# Fitting a minibinder to the Obg domain

How can a small helical protein cover exposed leucines and tyrosines while satisfying the charged and polar groups between them? That is the problem at this site on the Obg domain of the GTPase Obg from Elusimicrobium minutum. All structures and outcomes here are computed, and none has been confirmed by experiment.

Target sequence: MSFLDRVKIYVKAGKGGDGCLSFRREKFIEFGGPNGGNGGKGGDVYIKTERNLTTLLELAYNPHIEAKNGEKGGTYNKTGVGADDLTIYVPCGTIVKKDGEIIADLTEEGQSVLVAKGGRGGRGNQSFKTHSNTAPRISEIGQPGEEITLYLELKVL

Starting binder: DDERRRLMRRMRRLIRRLERRSGGGDERDQELIRVLRFYLRMLERGDTRYMHVIRRFVSRVEAAQ

Predicted starting complex, target first:
Amino acid sequence: MSFLDRVKIYVKAGKGGDGCLSFRREKFIEFGGPNGGNGGKGGDVYIKTERNLTTLLELAYNPHIEAKNGEKGGTYNKTGVGADDLTIYVPCGTIVKKDGEIIADLTEEGQSVLVAKGGRGGRGNQSFKTHSNTAPRISEIGQPGEEITLYLELKVL
Amino acid sequence: DDERRRLMRRMRRLIRRLERRSGGGDERDQELIRVLRFYLRMLERGDTRYMHVIRRFVSRVEAAQ
Repeated sequence: MSFLDRVKIYVKAGKGGDGCLSFRREKFIEFGGPNGGNGGKGGDVYIKTERNLTTLLELAYNPHIEAKNGEKGGTYNKTGVGADDLTIYVPCGTIVKKDGEIIADLTEEGQSVLVAKGGRGGRGNQSFKTHSNTAPRISEIGQPGEEITLYLELKVL
Repeated sequence: DDERRRLMRRMRRLIRRLERRSGGGDERDQELIRVLRFYLRMLERGDTRYMHVIRRFVSRVEAAQ
């Protein structure tokens, strides 16, 4: 059996961007109100069928698949840019397995399955503002994306 | 956008090398060419979302030659 029919891949969705810790600059005020924006979402990872592909050869050459991270939040409540999602293209007739279980049976052209969710962006200090804490000195780091191992197999038809 | 064009040129060179070596008969080389052409069309349309994946694949194919 050729490795072209079965592959093991390591998938990492993107990390969320960190939230920003910042304050407006105001004359004669040590700390103006908060203006740190949230980080962007990390990229999700999908597997999608593509009729122009006939083997799993690409994945045999490059089994480590990583989506991009979201960008950090900015000043003046600027939300960090979310990362593009990443699509792994496979032939029609690909079975996706996780932990020995089939999680997708991709038979038709253009079928898609989410396999790893990107991390949430971290909140900036603007998002922590309350009436009792009008200038919070905290922000949140971005959350990690999901990391999974998948086994892909081409069905015999 | 210079990175995209450089990657595309690199991919075209790799396709030509595989085509010469293959003579049309080696199934693995033909499959590599098919994948390279699939991604080359994506880059030709201006889609740069997957350049890091494409670049890594191209490097791996080159190293295996």

Mutations are always in the binder. Each candidate is built from and compared with the reference, the best design so far.

## Contacts with the target's tyrosines

Q: Candidate 1 has phenylalanine in place of Tyr50 and methionine in place of Arg60. Tyr50 lies against target Leu86, Thr87 and Tyr89, hydrogen-bonding to Thr87. Arg60 touches target Tyr61 and bonds to its backbone. What is the expected effect?

A: Binding is expected to diminish sharply, and no reliable complex emerges. Both mutations remove hydrogen-bonding groups, and either loss could matter.

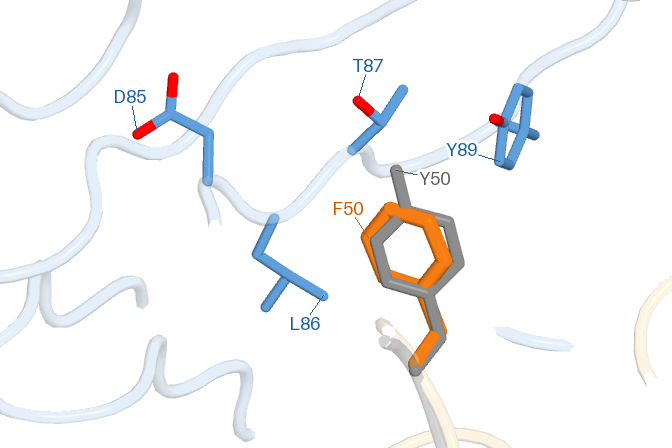
Phenylalanine in place of Tyr50, overlaid on the reference pose near target Leu86, Thr87 and Tyr89, with the old side chain gray, the new orange and target residues blue. The close-ups each come from a single predicted structure, whose polar contacts are dashed; the text counts only contacts that most of the models share.

Q: Candidate 2 has leucine in place of Phe38, which rests on target Glu50, Leu53 and Tyr89, and alanine in place of Arg41, which grazes target Asn52. Is affinity likely to rise or fall?

A: It is likely to fall steeply, with no dependable pose. Leucine may cover too little surface, though the mutations are not separated.

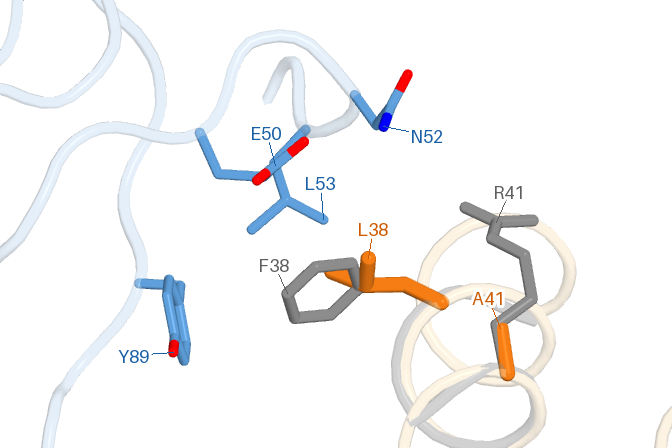
Leucine in place of Phe38 and alanine in place of Arg41, overlaid on the reference pose near target Glu50, Asn52, Leu53 and Tyr89.

Q: Candidate 3 has phenylalanine in place of Val53, which contacts target Leu86, and isoleucine in place of Arg60, beside target Tyr61. How well does it bind?

A: Probably far less well; its placement is uncertain. The ring may crowd Leu86, and isoleucine's side chain cannot hydrogen-bond.

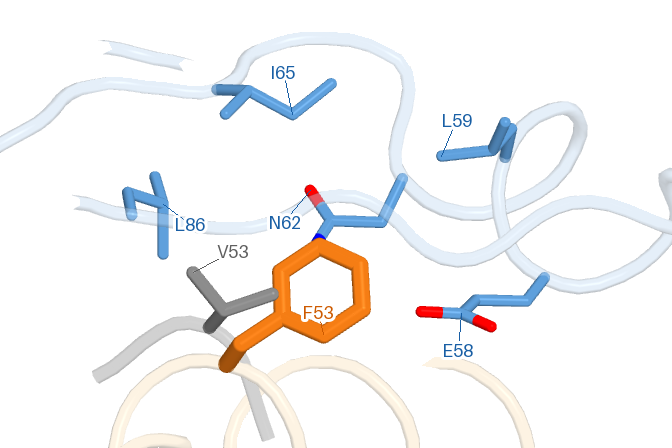
Phenylalanine in place of Val53, near target Asn62, Ile65 and Leu86.

## The polar rim

Q: Candidate 4 has phenylalanine in place of Leu18, which makes no lasting target contact, and asparagine in place of Arg56, which hydrogen-bonds to target Asn62 and the His64 backbone. What should happen to binding?

A: It is expected to improve, and this becomes the reference. Phe18 stays off the interface, Asn56 only brushes target Asn62, and binder Arg34 gains contact with target Asn52. These contacts do not readily explain the improvement.

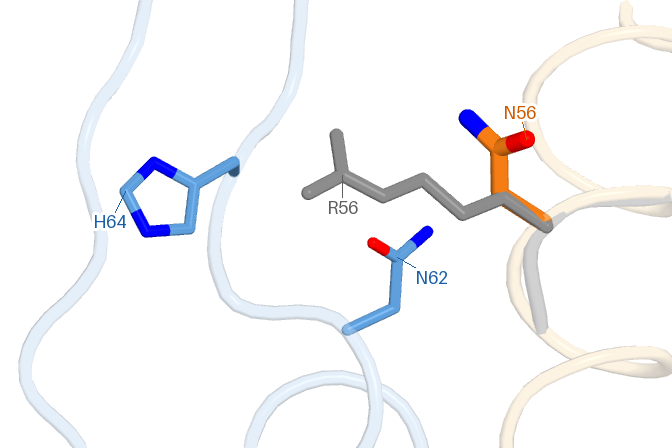
Asparagine in place of Arg56, near target Asn62 and His64.

Q: Candidate 5 has alanine in place of Arg34, which touches target Asn52 and hydrogen-bonds to Thr54, and methionine in place of Arg49, which rests on target Asp84. Does it gain or lose affinity?

A: It likely loses a great deal, and no convincing pose forms. Losing the hydrogen bond, or the positive charge beside Asp84, could be responsible.

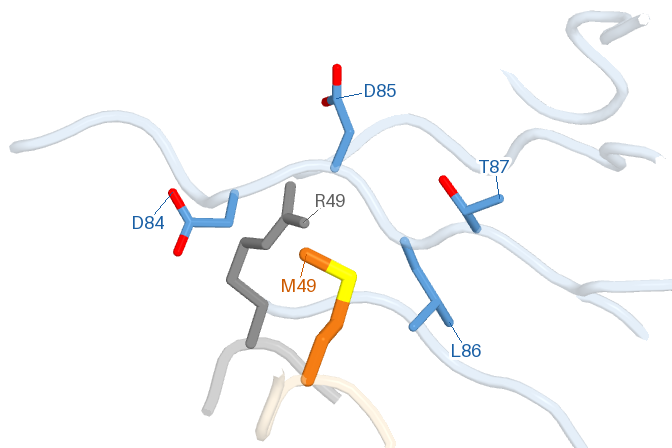
Methionine in place of Arg49, near target Asp84 and Asp85.

Q: Candidate 6 has methionine in place of Arg41, at the edge of target Asn52, and glutamate in place of Arg60, bonded to the target's Tyr61 backbone. How does it bind?

A: Probably much more weakly. Met41 has no stable contact, and Glu60 touches Tyr61 without the bond, plausibly because carboxylate cannot donate one. Binder Arg28 and Arg34 also lose packing against target Leu57 and Thr54, respectively.

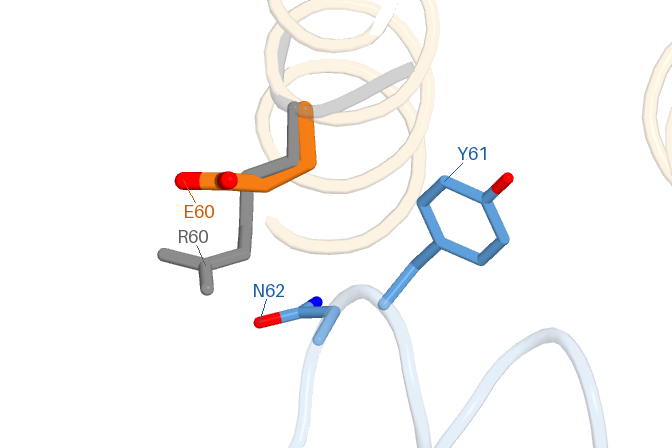
Glutamate in place of Arg60, near target Tyr61 and Asn62.

Q: Candidate 7 has only asparagine in place of Arg60, which both leans on and bonds to target Tyr61. What effect is expected?

A: Binding is expected to strengthen, making this the reference. Asn60 gives up the packing but keeps the backbone bond, and the backbone of binder Val53 now bonds to target Asn62. A shorter donor may let helix 3 settle closer.

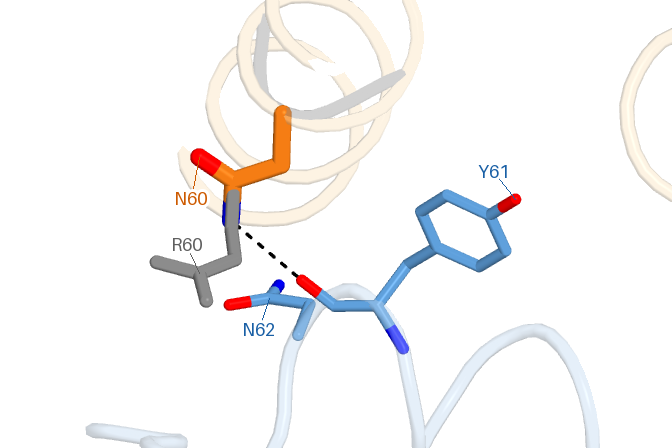
Asparagine in place of Arg60, near target Tyr61 and Asn62.

Q: Candidate 8 has threonine in place of Leu32, which covers target Leu57 and Tyr61, and tyrosine in place of Arg49, in the loop beside target Asp84. Which way does affinity move?

A: Likely far downward, with no trustworthy complex. Threonine offers less nonpolar surface and tyrosine lacks arginine's charge; either might be the cause.

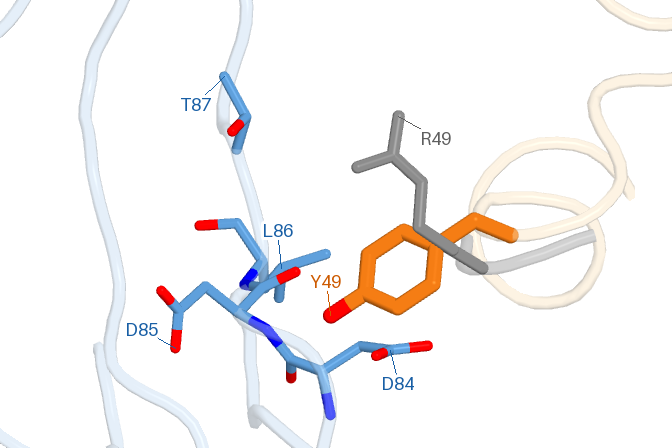
Tyrosine in place of Arg49, near target Asp84 and Asp85.

## The target's helix and neighboring strand

Q: Candidate 9 has isoleucine in place of Val35, which touches target Glu58, and asparagine in place of Tyr50, which spans target Leu86, Thr87 and Tyr89. How well does it bind?

A: Probably better, and both mutations join the reference. Ile35 also reaches target Leu57, while Asn50 touches Leu86 and bonds to the Thr87 backbone. Binder Tyr39 gains target Tyr89, and binder Arg28 leaves Leu57. Fuller packing with a retained hydrogen bond may explain the gain, but neither mutation is tested alone.

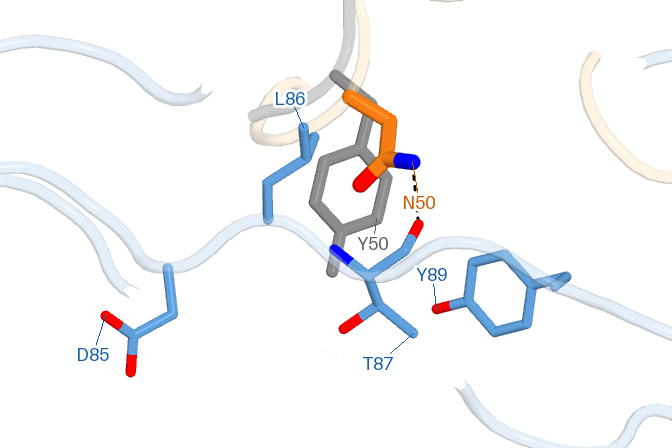
Asparagine in place of Tyr50, near target Leu86, Thr87 and Tyr89.

Q: Candidate 10 restores arginine in place of Asn60, which bonds to the target's Tyr61 backbone. What is the expected effect?

A: Essentially none is expected, so Asn60 stays. Arginine keeps the bond and packs against Tyr61, and binder Arg28 regains target Leu57. Asparagine's earlier advantage apparently depends on context, while the shared bond may matter more.

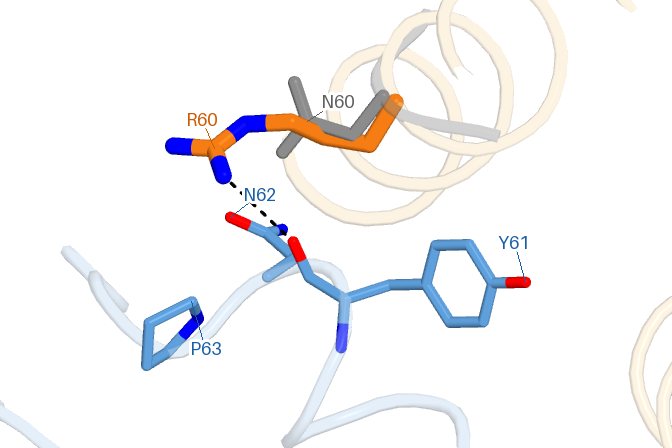
Arginine in place of Asn60, near target Tyr61, Asn62 and Pro63.

Q: Candidate 11 has glutamate in place of Val61, which sits against target Tyr61. Is affinity gained or lost?

A: Much is likely lost, and the pose becomes unreliable. A charged group probably suits this small nonpolar contact poorly.

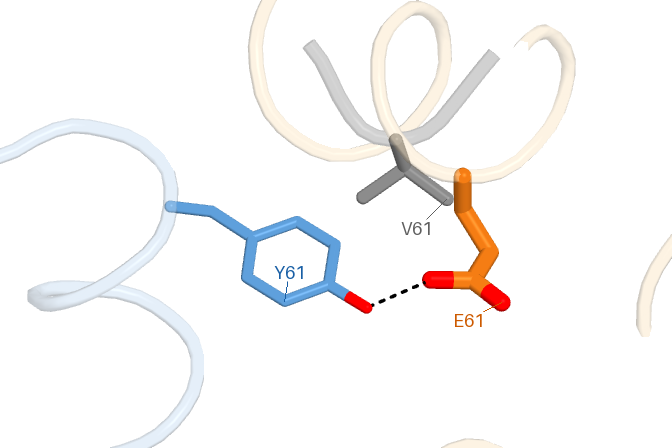
Glutamate in place of binder Val61, near target Tyr61.

Q: Candidate 12 has arginine in place of Ile35, which contacts target Leu57 and Glu58, and serine in place of Arg41, which skims target Asn52. How does it bind?

A: Probably far less well. Arg35 touches target Leu53, forms a salt bridge with Glu58 and bonds to the Thr55 and Tyr89 backbones, but leaves Leu57. Ser41 makes no lasting contact, and binder Tyr39 loses target Tyr89. Burying arginine may cost more than its bonds repay, though serine could contribute.

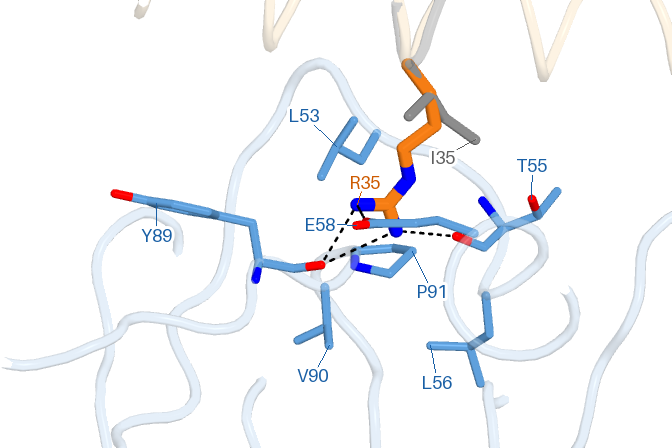
Arginine in place of Ile35, near target Leu53, Thr55, Glu58 and Tyr89.

Q: Candidate 13 has tyrosine in place of His52, which bonds to the target's Glu66 backbone and touches Lys68, and arginine in place of Phe57, which lies on target Glu58 and Tyr61. What should happen?

A: Binding is expected to weaken greatly, with no credible placement. Losing either histidine's bond or phenylalanine's flat face could explain it.

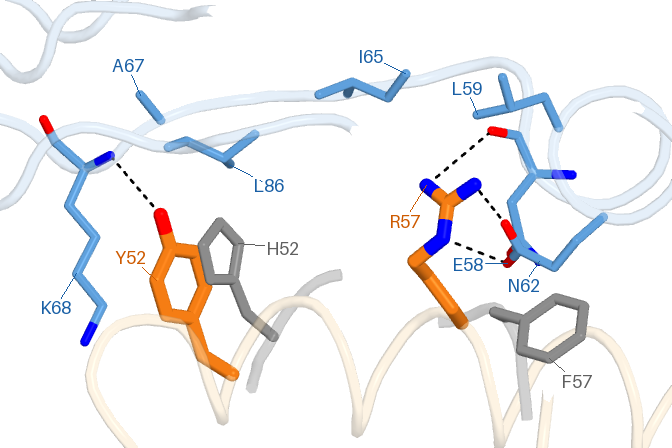
Arginine in place of Phe57 and tyrosine in place of His52, near target Glu58, Ile65 and Lys68.

Q: Candidate 14 has histidine in place of Phe38, which meets target Glu50, Leu53 and Tyr89. Does affinity rise or fall?

A: It likely falls. His38 keeps Glu50 and Tyr89 but misses Leu53. Together with the earlier leucine candidate, this suggests a need for a large nonpolar ring.

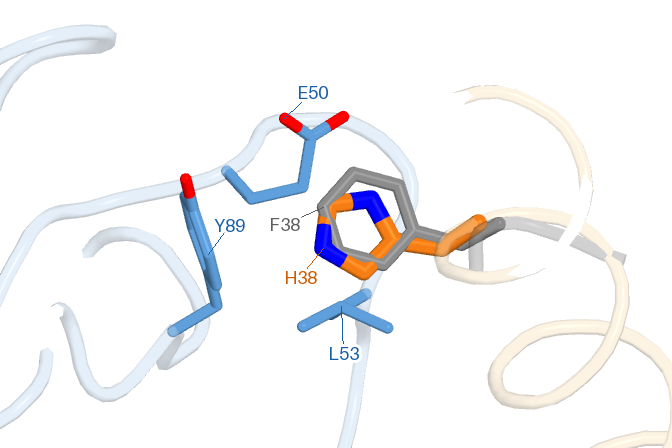
Histidine in place of Phe38, near target Glu50, Leu53 and Tyr89.

## The end of binder helix 3

Q: Candidate 15 has glutamine in place of Val61, the binder residue resting on target Tyr61. How well does it bind?

A: Probably much worse. Glutamine scarcely reaches the tyrosine, and binder Tyr39 loses target Tyr89. Since glutamine is neutral, charge alone seems not to explain glutamate's result.

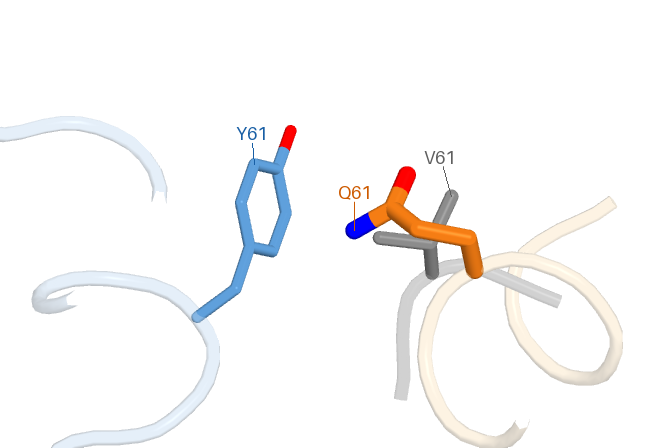
Glutamine in place of binder Val61, near target Tyr61.

Q: Candidate 16 has tyrosine in place of Val61, again facing target Tyr61. What effect is expected?

A: Binding is expected to drop markedly. The tyrosines touch, but binder Glu31 loses its bond to target Thr54, Leu32 leaves target Tyr61, and Ile35 leaves target Leu57. The bulky ring may push helix 2 away.

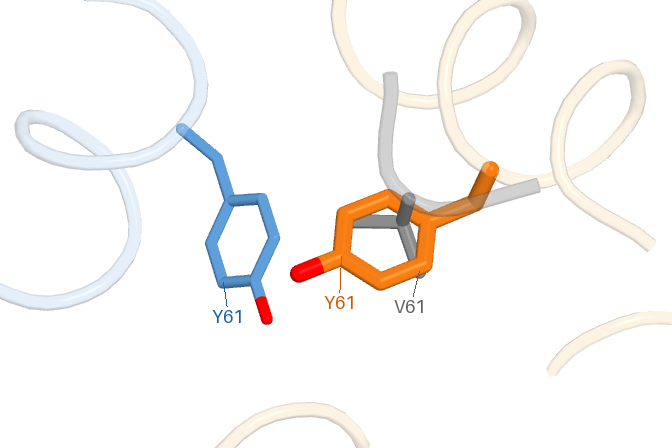
Tyrosine in place of binder Val61, near target Tyr61.

## The whole interface

Candidate 9 is the best overall, carrying Phe18, Ile35, Asn50, Asn56 and Asn60. Its interface is modelled with confidence, and it is predicted to bind far better than the start.

Final binder: DDERRRLMRRMRRLIRRFERRSGGGDERDQELIRILRFYLRMLERGDTRNMHVIRNFVSNVEAAQ

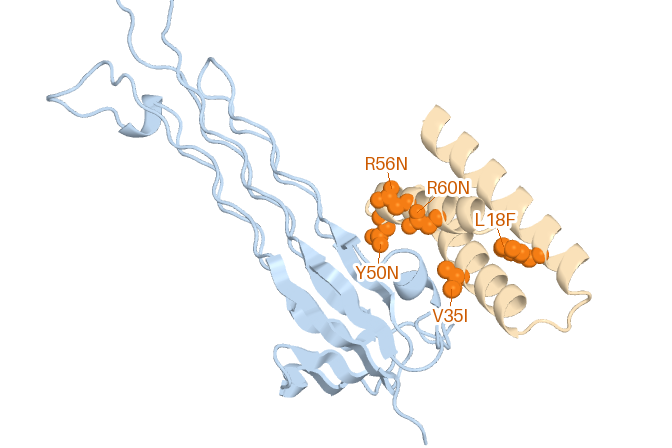
The final complex, with the target pale blue, the binder pale orange and side chains that differ from the start as orange spheres.

The predictions favor nonpolar cover for the target's leucines and tyrosines. The clearest cases are compact valine at binder position 61 against target Tyr61, and phenylalanine at 38 over target Leu53 and Tyr89. Binder Leu32, Ile35, Tyr39, Met42, Val53 and Phe57 complete the surface, though none is tested alone.

At the rim, they favor hydrogen bonds to the target backbone, from asparagine or arginine at binder position 60, Asn50 and His52. Paired mutations tentatively support keeping binder Arg34 and Arg49. The predictions argue against polar or bulky residues at binder position 61, smaller rings at 38 and, less certainly, arginine at 35, however many bonds it adds.